A tryptophan sat on a helix of our target, holo-[acyl-carrier-protein] synthase, with other aromatic rings beside it and charged side chains around them. This was the surface facing our binder, an antibody Fv.

Here was the target: MPPTAPGPELLVRPGVDVLCLGELDRLTTRPWFLRYAYSDRELGLAGALGPARRREFLAARFAAKEAVAKALGRGFGRGLAPRHIEIDRRDDGRPEVRLIGPATAHAARVGAITVSISHKNGVAVAVALAHLRPE

And here was the starting design: VH: EVTLKESGPALVKPTQTLTLTCTFSGFSLSASRYTVGWIRQPPGKALEWLANIEYDDEKSYNPSLKNRLTISKDTSKNQVVLTMTNMDPVDTATYYCARLYGFSGFVWGQGTMVTVSS VL: DIQMTQSPSSLSASVGDRVTITCLASEDVDNLLAWYQQKPGKAPKLLIYAADELESGVPSRFSGSGSGTDYTLTISSLQPEDFATYYCQQYYDRRWTFGGGTKVEIK

Co-folded model of the target and the binder:
Amino acid sequence: MPPTAPGPELLVRPGVDVLCLGELDRLTTRPWFLRYAYSDRELGLAGALGPARRREFLAARFAAKEAVAKALGRGFGRGLAPRHIEIDRRDDGRPEVRLIGPATAHAARVGAITVSISHKNGVAVAVALAHLRPE
Amino acid sequence: EVTLKESGPALVKPTQTLTLTCTFSGFSLSASRYTVGWIRQPPGKALEWLANIEYDDEKSYNPSLKNRLTISKDTSKNQVVLTMTNMDPVDTATYYCARLYGFSGFVWGQGTMVTVSS
Amino acid sequence: DIQMTQSPSSLSASVGDRVTITCLASEDVDNLLAWYQQKPGKAPKLLIYAADELESGVPSRFSGSGSGTDYTLTISSLQPEDFATYYCQQYYDRRWTFGGGTKVEIK
């Protein structure tokens, strides 16, 4: 079957990020970076993990935040910092993206943001889809 | 050791287009998580940011100069290029490139002086 | 854009003095703030990054502090080689902005 093309205007924007787990090792030892890049809730969740799981958790969330920012078409700054893109888990285990604090102004035209995260062999990959609201 | 070297003409006539190249040694532009920026400094004056290019090709420009600036990179030559159109004597300055790696790895080039006069 | 207001614009001090330079941002920059030293004819030299992290090879008499919108560079005991112009820079936003500079002169 031929691939189904979307309609004449795309309402979904993708973003992808790839991160070697070790890239953040030095930064995640720094309190200023943790406060910059992660919400209080995310830091609380990370604090309950052992070192290997915490390393994966922090790297995976950072990759997801980057992917979401790319999907929004917006760099960090001007009301969007990584901590404002909170990655939580739903009851069914799927990642849940929440735009919080000043970032809520950037979500006005976005109906939903979904993200998928995978890691293997010391590399994390995150893919985000931003679903634009109909006009 | 990472070094940056700015190159381009020392003298430009008014209305001409300036092209500056920043060449990297000890660092590959095929890497991730860097930003390369151009900054200028007129003689005796403060530093003024001009433009940035990210590892993923996202670009940002100083709004007061946006219609005059273009930034690009050539990863095969390990270079970042800035063009600035319609040069004027007030654009006489030392032009620097700088790279941020992650959130802490700022490295600056030595700068190149560009004089704009007839 | 995020405006950086640096004060004072100049100061005179003697060797051994404690020098304090301030930088005010028009909005919160989340400690993504750098301090530079620049001597005539030279490129800026990084002193402090992330508001309070000392760059490798920089003497410990230099320190940075602050958070949110208010940041400070301190030189605890001024040395002859410290007479220079100092700049702050925010890199929270991808459109970097610099303070106007503080010229530190020998008295």
């Amino acid at each position: 079957m031929p691939p189904t093309a979307p309609g004449p205007e795309l309402l979904v924007r993708p973003g992808v990020d790839v991160l070697c787990l070790g890239e953040l090792d030095r930064l995640t030892t720094r309190p200023w970076f943790l406060r910059y890049a992660y919400s209080d809730r995310e830091l609380g969740l990370a604090g309950a993990l052992g070192p290997a799981r915490r390393r994966e958790f922090l790297a995976a969330r950072f990759a997801a935040k980057e992917a979401v920012a790319k999907a929004l078409g917006r760099g960090f700054g001007r009301g969007l910092a990584p901590r404002h893109i909170e990655i939580d888990r739903r009851d069914d285990g799927r990642p849940e993206v929440r735009l919080i604090g000043p970032a809520t102004a950037h979500a006005a035209r976005v109906g939903a943001i979904t993200v998928s995260i995978s890691h293997k062999n010391g590399v994390a990959v995150a893919v985000a889809l931003a679903h634009l609201r109909p006009e | 050791e990472v070094t940056l070297k700015e190159s381009g003409p020392a003298l430009v006539k008014p209305t001409q287009t300036l092209t500056l190249t920043c060449t990297f040694s000890g660092f590959s532009l095929s890497a991730s998580r860097y930003t390369v920026g151009w900054i200028r400094q007129p003689p005796g004056k403060a530093l003024e940011w001009l433009a940035n290019i990210e590892y993923d090709d996202e670009k940002s420009y100083n709004p007061s100069l946006k219609n005059r600036l273009t930034i690009s990179k050539d990863t095969s030559k390990n270079q970042v290029v800035l063009t600035m159109t319609n040069m004027d004597p007030v654009d006489t300055a030392t032009y620097y490139c700088a790279r941020l790696y992650g959130f802490s790895g700022f490295v600056w080039g030595q700068g190149t002086m560009v004089t704009v006069s007839s | 854009d995020i405006q950086m207001t640096q004060s004072p614009s100049s100061l005179s001090a003697s060797v051994g003095d404690r020098v304090t330079i301030t930088c005010l941002a028009s909005e919160d920059v989340d400690n993504l703030l750098a301090w530079y030293q620049q001597k005539p004819g030279k490129a800026p030299k990084l002193l402090i990054y992330a508001a309070d992290e000392l760059e490798s090879g920089v003497p410990s008499r230099f320190s940075g502090s602050g958070s949110g919108t208010d940041y400070t560079l301190t030189i605890s005991s001024l040395q002859p080689e410290d007479f220079a112009t100092y700049y702050c820079q925010q890199y929270y936003d991808r459109r970097w902005t610099f303070g106007g500079g503080t010229k530190v002169e020998i008295k």

The structures, like the direction of every change in binding, were predicted by computation and never confirmed by measurement. Residues were numbered sequentially along each chain, not by an antibody convention. Each variant was built on the best design so far, which I'll call the baseline.

We began with heavy-chain R33V+E58W. Arg33, in CDR-H1, formed salt bridges with the target's Asp17, Glu23 and Glu66, hydrogen-bonded to the Val18 backbone, and lay against Leu19 and Phe62. Glu58, in CDR-H2, had no lasting contact. The pair, it seemed, left predicted affinity far lower. The variant could not be placed reliably on the target. Valine probably left the acidic cluster without a partner, though the new tryptophan may share the blame.

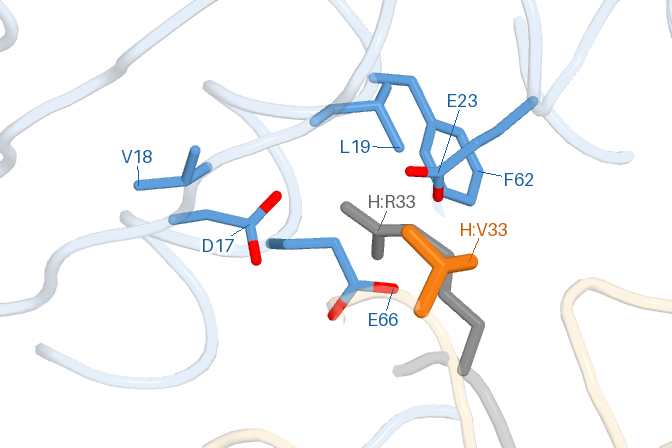
Heavy-chain R33V, with the old side chain in gray, the new one in orange, and target residues including Asp17, Glu23 and Glu66 in blue. Here and below, any dashes link polar atoms that lie close in one sampled model; only those that persist from model to model count as bonds in the text.

Next came heavy-chain L100I + light-chain D93S. Leu100, in CDR-H3, had no stable hold on the target, while Asp93, in CDR-L3, rested against target Arg78 and formed a salt bridge with it. Relative to the baseline, the pair greatly weakened the modelled association. No dependable binding geometry emerged. Serine cannot replace that negative charge, which plausibly explained part of the loss.

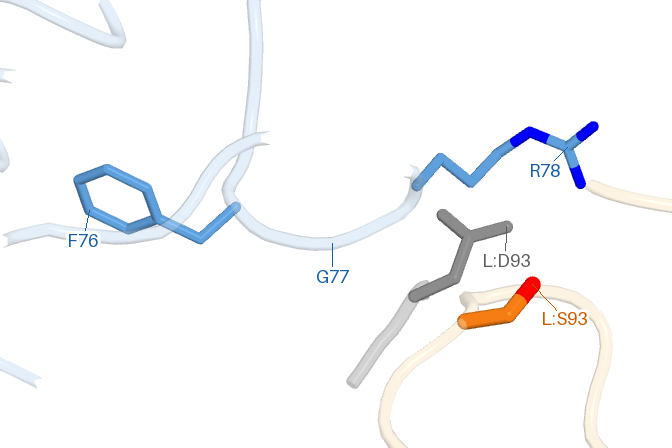
Light-chain D93S beside target Phe76, Gly77 and Arg78.

Heavy-chain R33W+D56P replaced the arginine at the acidic cluster along with a CDR-H2 aspartate that grazed target Lys70. The computed verdict was strongly destabilizing for binding, and the arrangement of the complex was uncertain. Tryptophan offered bulk without positive charge, and proline may have strained its loop, but their effects could not be separated.

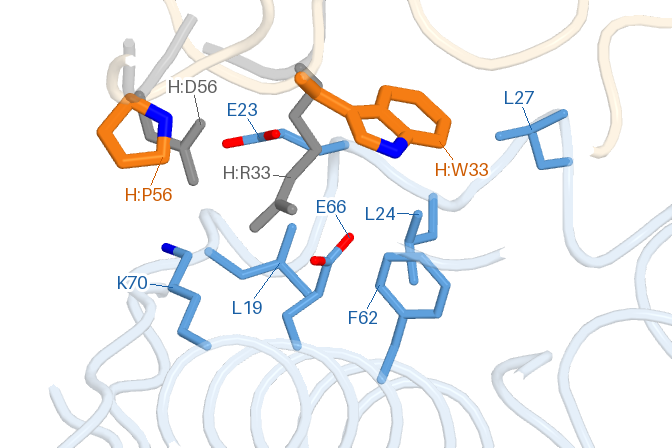
Heavy-chain R33W+D56P laid onto the earlier design's pose, near target Glu23, Phe62, Glu66 and Lys70.

Heavy-chain S104P + light-chain D93S changed a CDR-H3 serine with no persistent contact, together with the aspartate paired to target Arg78. In predicted binding, this variant badly underperformed the baseline. It found no convincing position on the target. Proline restricts the backbone, so a distorted CDR-H3 may have compounded the missing salt bridge.

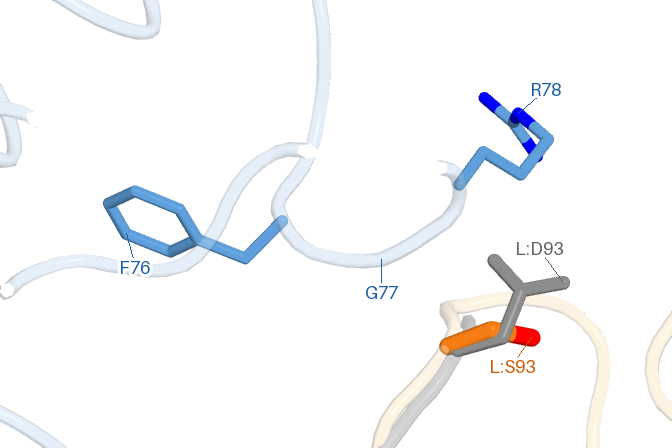
Light-chain D93S laid onto the earlier design's pose, with target Phe76, Gly77 and Arg78.

Then light-chain D93S was tried alone, at that same contact with target Arg78. Here we noted that predicted binding went down. Again there was no trustworthy pose, but the loss now belonged to one mutation, probably through its missing charge. The steeper earlier drops suggested that heavy-chain L100I and S104P had added costs of their own.

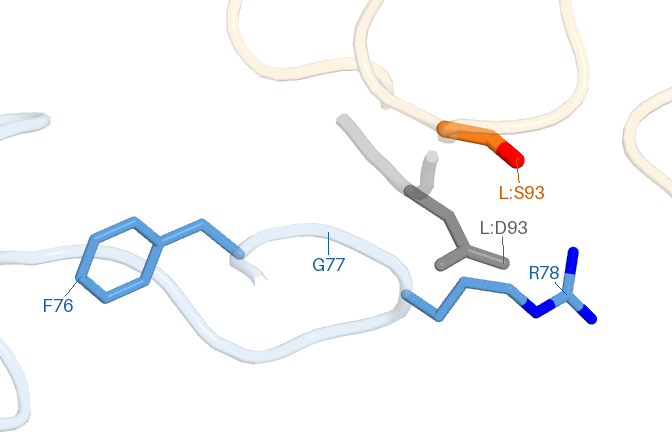
Light-chain D93S and the target loop from Phe76 to Arg78.

Light-chain Y92M+R94W changed that aspartate's neighbours. Tyr92 leaned on target Tyr36 and Gly77, while Arg94 only brushed target Gly75 and Phe76. This appeared to leave computed affinity much lower. With no reliable placement, I could only infer that flexible methionine was a poor substitute for the ring, that tryptophan crowded the loop, or both.

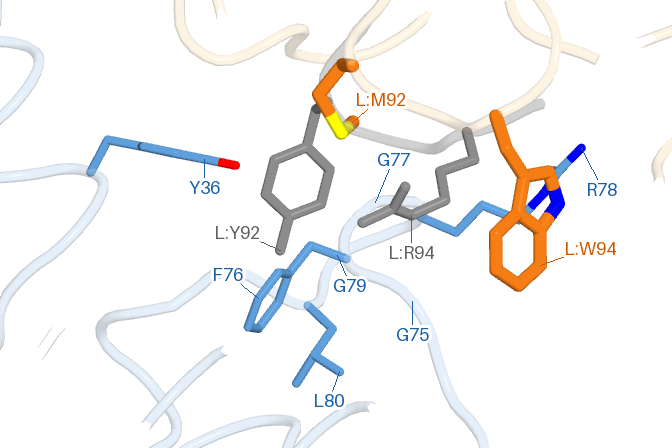
Light-chain Y92M+R94W with target Tyr36 and the loop from Gly75 to Leu80.

Heavy-chain F103Y added a hydroxyl to the CDR-H3 ring nestled among target Leu27, Phe33, Tyr36, Phe62 and our opening tryptophan, Trp32. Relative to the baseline, it did not appreciably alter the predicted association. Tyrosine kept the same partners, suggesting that the ring did the work and the hydroxyl was merely tolerated. Phenylalanine stayed.

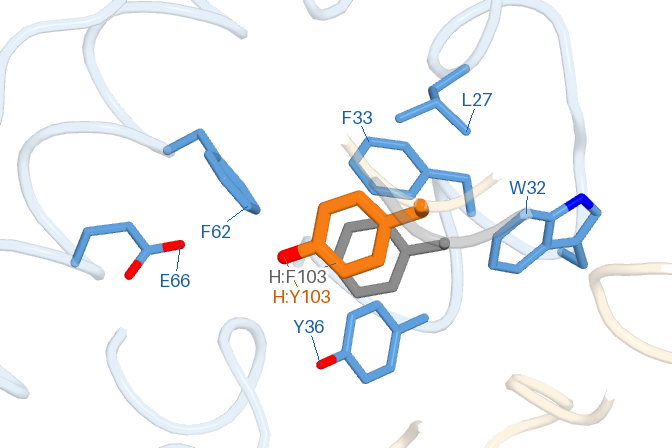
Heavy-chain F103Y among target Leu27, Trp32, Phe33, Tyr36 and Phe62.

Light-chain E53K+D93F replaced two acids. Glu53, in CDR-L2, formed a salt bridge with target Arg30 and lay against Trp32, and Asp93 paired with target Arg78. The predicted verdict was heavily destabilizing for binding, with no well-defined complex. Lysine would be expected to repel Arg30, and phenylalanine could not balance Arg78, so either may have contributed.

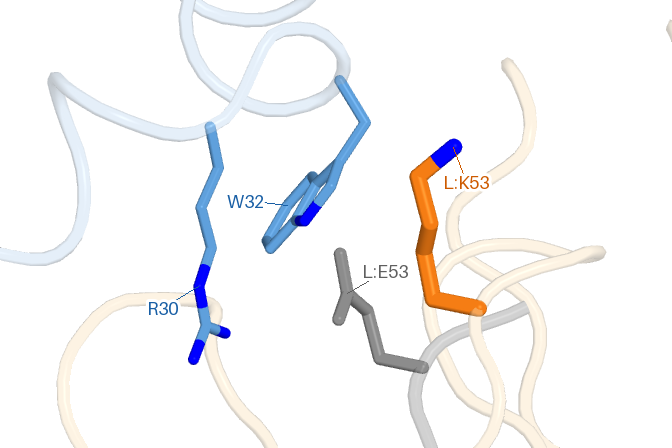
Light-chain E53K beside target Arg30 and Trp32.

Light-chain D30Q+D93I changed Asp93 again, along with Asp30 of CDR-L1, which touched target Tyr36 and formed a salt bridge with Arg83. This variant's modelled binding fell short of the baseline's. Its contacts could not be assigned with confidence, but neutral side chains had presumably left target Arg83 and Arg78 without their acidic partners.

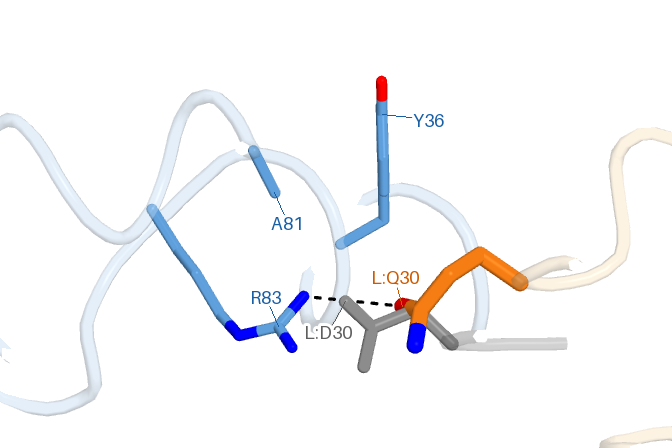
Light-chain D30Q near target Tyr36, Ala81 and Arg83.

Light-chain R94E reversed the charge of the arginine that skimmed target Gly75 and Phe76. Predicted binding, we noted, went down. Glutamate retained only a glancing touch on Phe76, and such faint contacts did not explain the result.

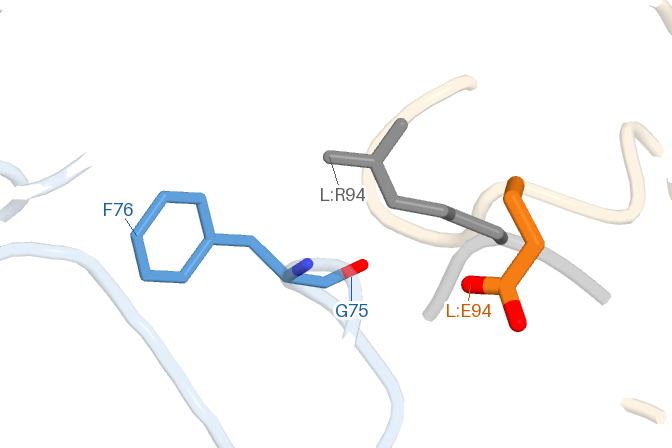
Light-chain R94E beside target Gly75 and Phe76.

Heavy-chain S104A+G105E altered two CDR-H3 residues, neither in steady contact with the target. The pair seemed to leave predicted affinity higher, and this variant became the baseline. Neither new side chain made a lasting contact, although light-chain Asp1 gained a salt bridge with target Arg78. The local contacts offered no explanation. Perhaps the loop's shape or charge had become more suitable, but neither mutation could be credited alone.

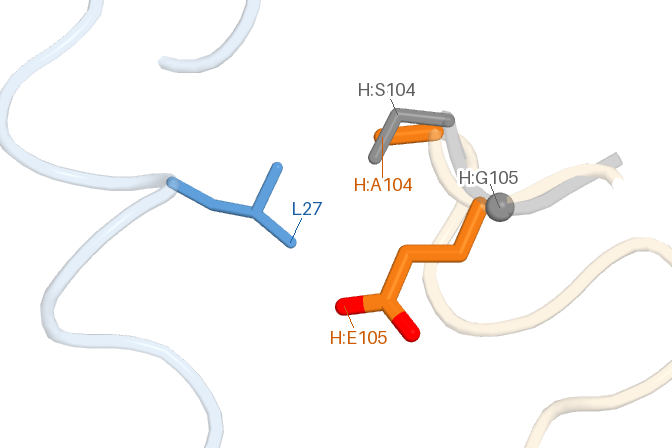
Heavy-chain S104A+G105E with target Leu27.

On that new baseline, light-chain E53Q put an amide in place of the acid that met target Arg30 and Trp32. It left the computed association essentially unaltered. Glutamine hydrogen-bonded to Arg30 and still lay against Trp32, which probably made up for the salt bridge. Elsewhere, heavy-chain Ala104 reached target Trp32 and light-chain Asp1 lost its bridge. The mutation was not kept.

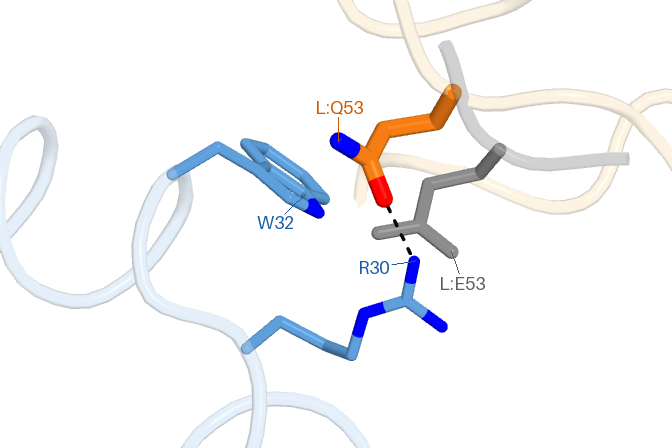
Light-chain E53Q beside target Arg30 and Trp32.

Light-chain Y49W enlarged a framework residue that had no consistent target contact. The modelled verdict was destabilizing for binding. The tryptophan did reach target Arg26 and Leu27, and light-chain Tyr92 settled against target Tyr36, while the light-chain Asp1 bridge disappeared. That bridge had also vanished with E53Q at no evident cost, so the contacts left this loss unexplained.

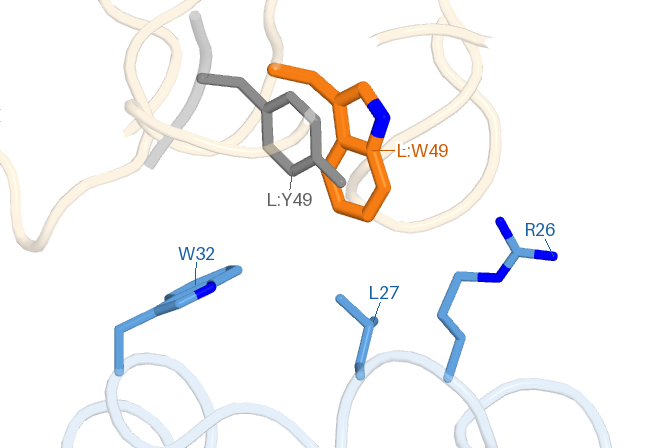
Light-chain Y49W near target Arg26, Leu27 and Trp32.

Light-chain Y92D replaced a CDR-L3 tyrosine that, in this baseline, only skirted target Gly77, Arg78, Gly79 and Leu80. The variant's predicted binding far outperformed the baseline's, and the mutation was carried forward. Aspartate fitted against Gly77 and hydrogen-bonded to the Arg78 backbone. Heavy-chain Ala104 gained contact with target Trp32, and light-chain Ile2 with Arg78, while light-chain Asp1 lost its bridge and light-chain Leu32 left Trp32. A short hydrogen-bond acceptor probably suited this exposed backbone, beside a positive charge, better than a loosely held ring.

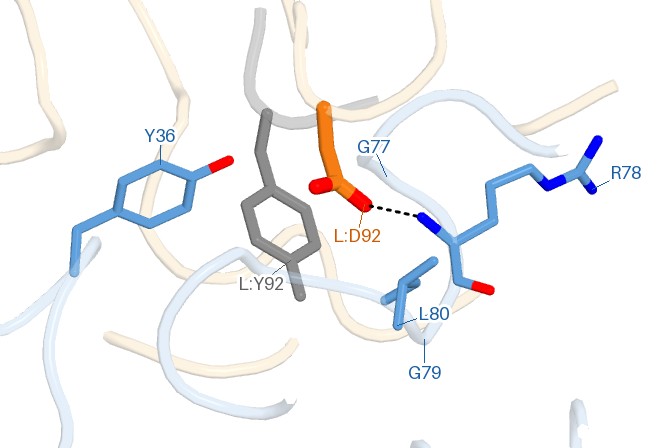
Light-chain Y92D with target Tyr36 and the loop from Gly77 to Leu80.

Light-chain D92G+D93S then replaced both aspartates that held target Gly77 and Arg78. We noted a steep fall in predicted binding. Gly92 made a backbone-to-backbone hydrogen bond with Arg78, but Ser93 scarcely reached either target residue. A backbone bond apparently could not make up for the lost charge and packing.

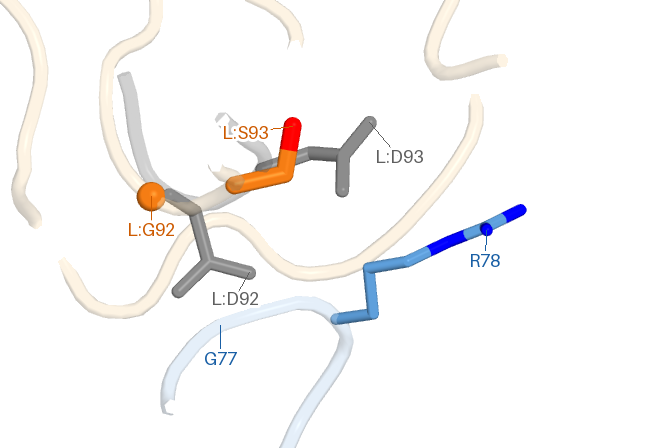
Light-chain D92G+D93S beside target Gly77 and Arg78.

The best design overall therefore carried heavy-chain S104A+G105E and light-chain Y92D. Its interface was modelled with confidence, and it was predicted to bind far better than the start.

Here was its sequence: VH: EVTLKESGPALVKPTQTLTLTCTFSGFSLSASRYTVGWIRQPPGKALEWLANIEYDDEKSYNPSLKNRLTISKDTSKNQVVLTMTNMDPVDTATYYCARLYGFAEFVWGQGTMVTVSS VL: DIQMTQSPSSLSASVGDRVTITCLASEDVDNLLAWYQQKPGKAPKLLIYAADELESGVPSRFSGSGSGTDYTLTISSLQPEDFATYYCQQYDDRRWTFGGGTKVEIK

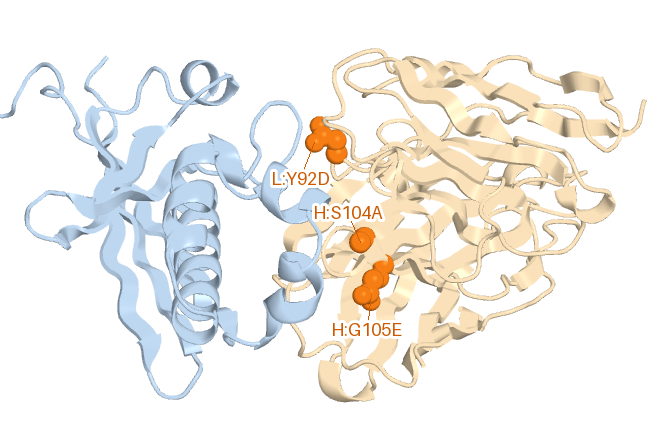
The whole final complex, with the target in pale blue, the binder in pale orange, and side chains that differ from the start as orange spheres.

So what did this target want? The predictions favored an aromatic centre surrounded by matched charges. Heavy-chain position 103 took phenylalanine or tyrosine against target Trp32, Phe33, Tyr36 and Phe62, while heavy-chain Arg33 answered the target's Asp17, Glu23 and Glu66. Heavy-chain Ala104 and Glu105 were favored as a pair, and in the final model they touched target Trp32 and formed a salt bridge with Arg26, respectively.

On the light chain, the predictions favored aspartates at 92 and 93 for the backbone and side chain of target Arg78, an acid at 30 facing Arg83, and glutamate or glutamine at 53 facing Arg30. They argued against serine at 93, glutamate at 94 and tryptophan at 49. Less certainly, since these came only in combinations, they also disfavored light-chain Lys53, prolines in the heavy-chain loops and the loss of heavy-chain Arg33. Extra acid or extra bulk was not enough in itself: the predictions favored side chains whose reach and chemistry matched a particular partner on the target.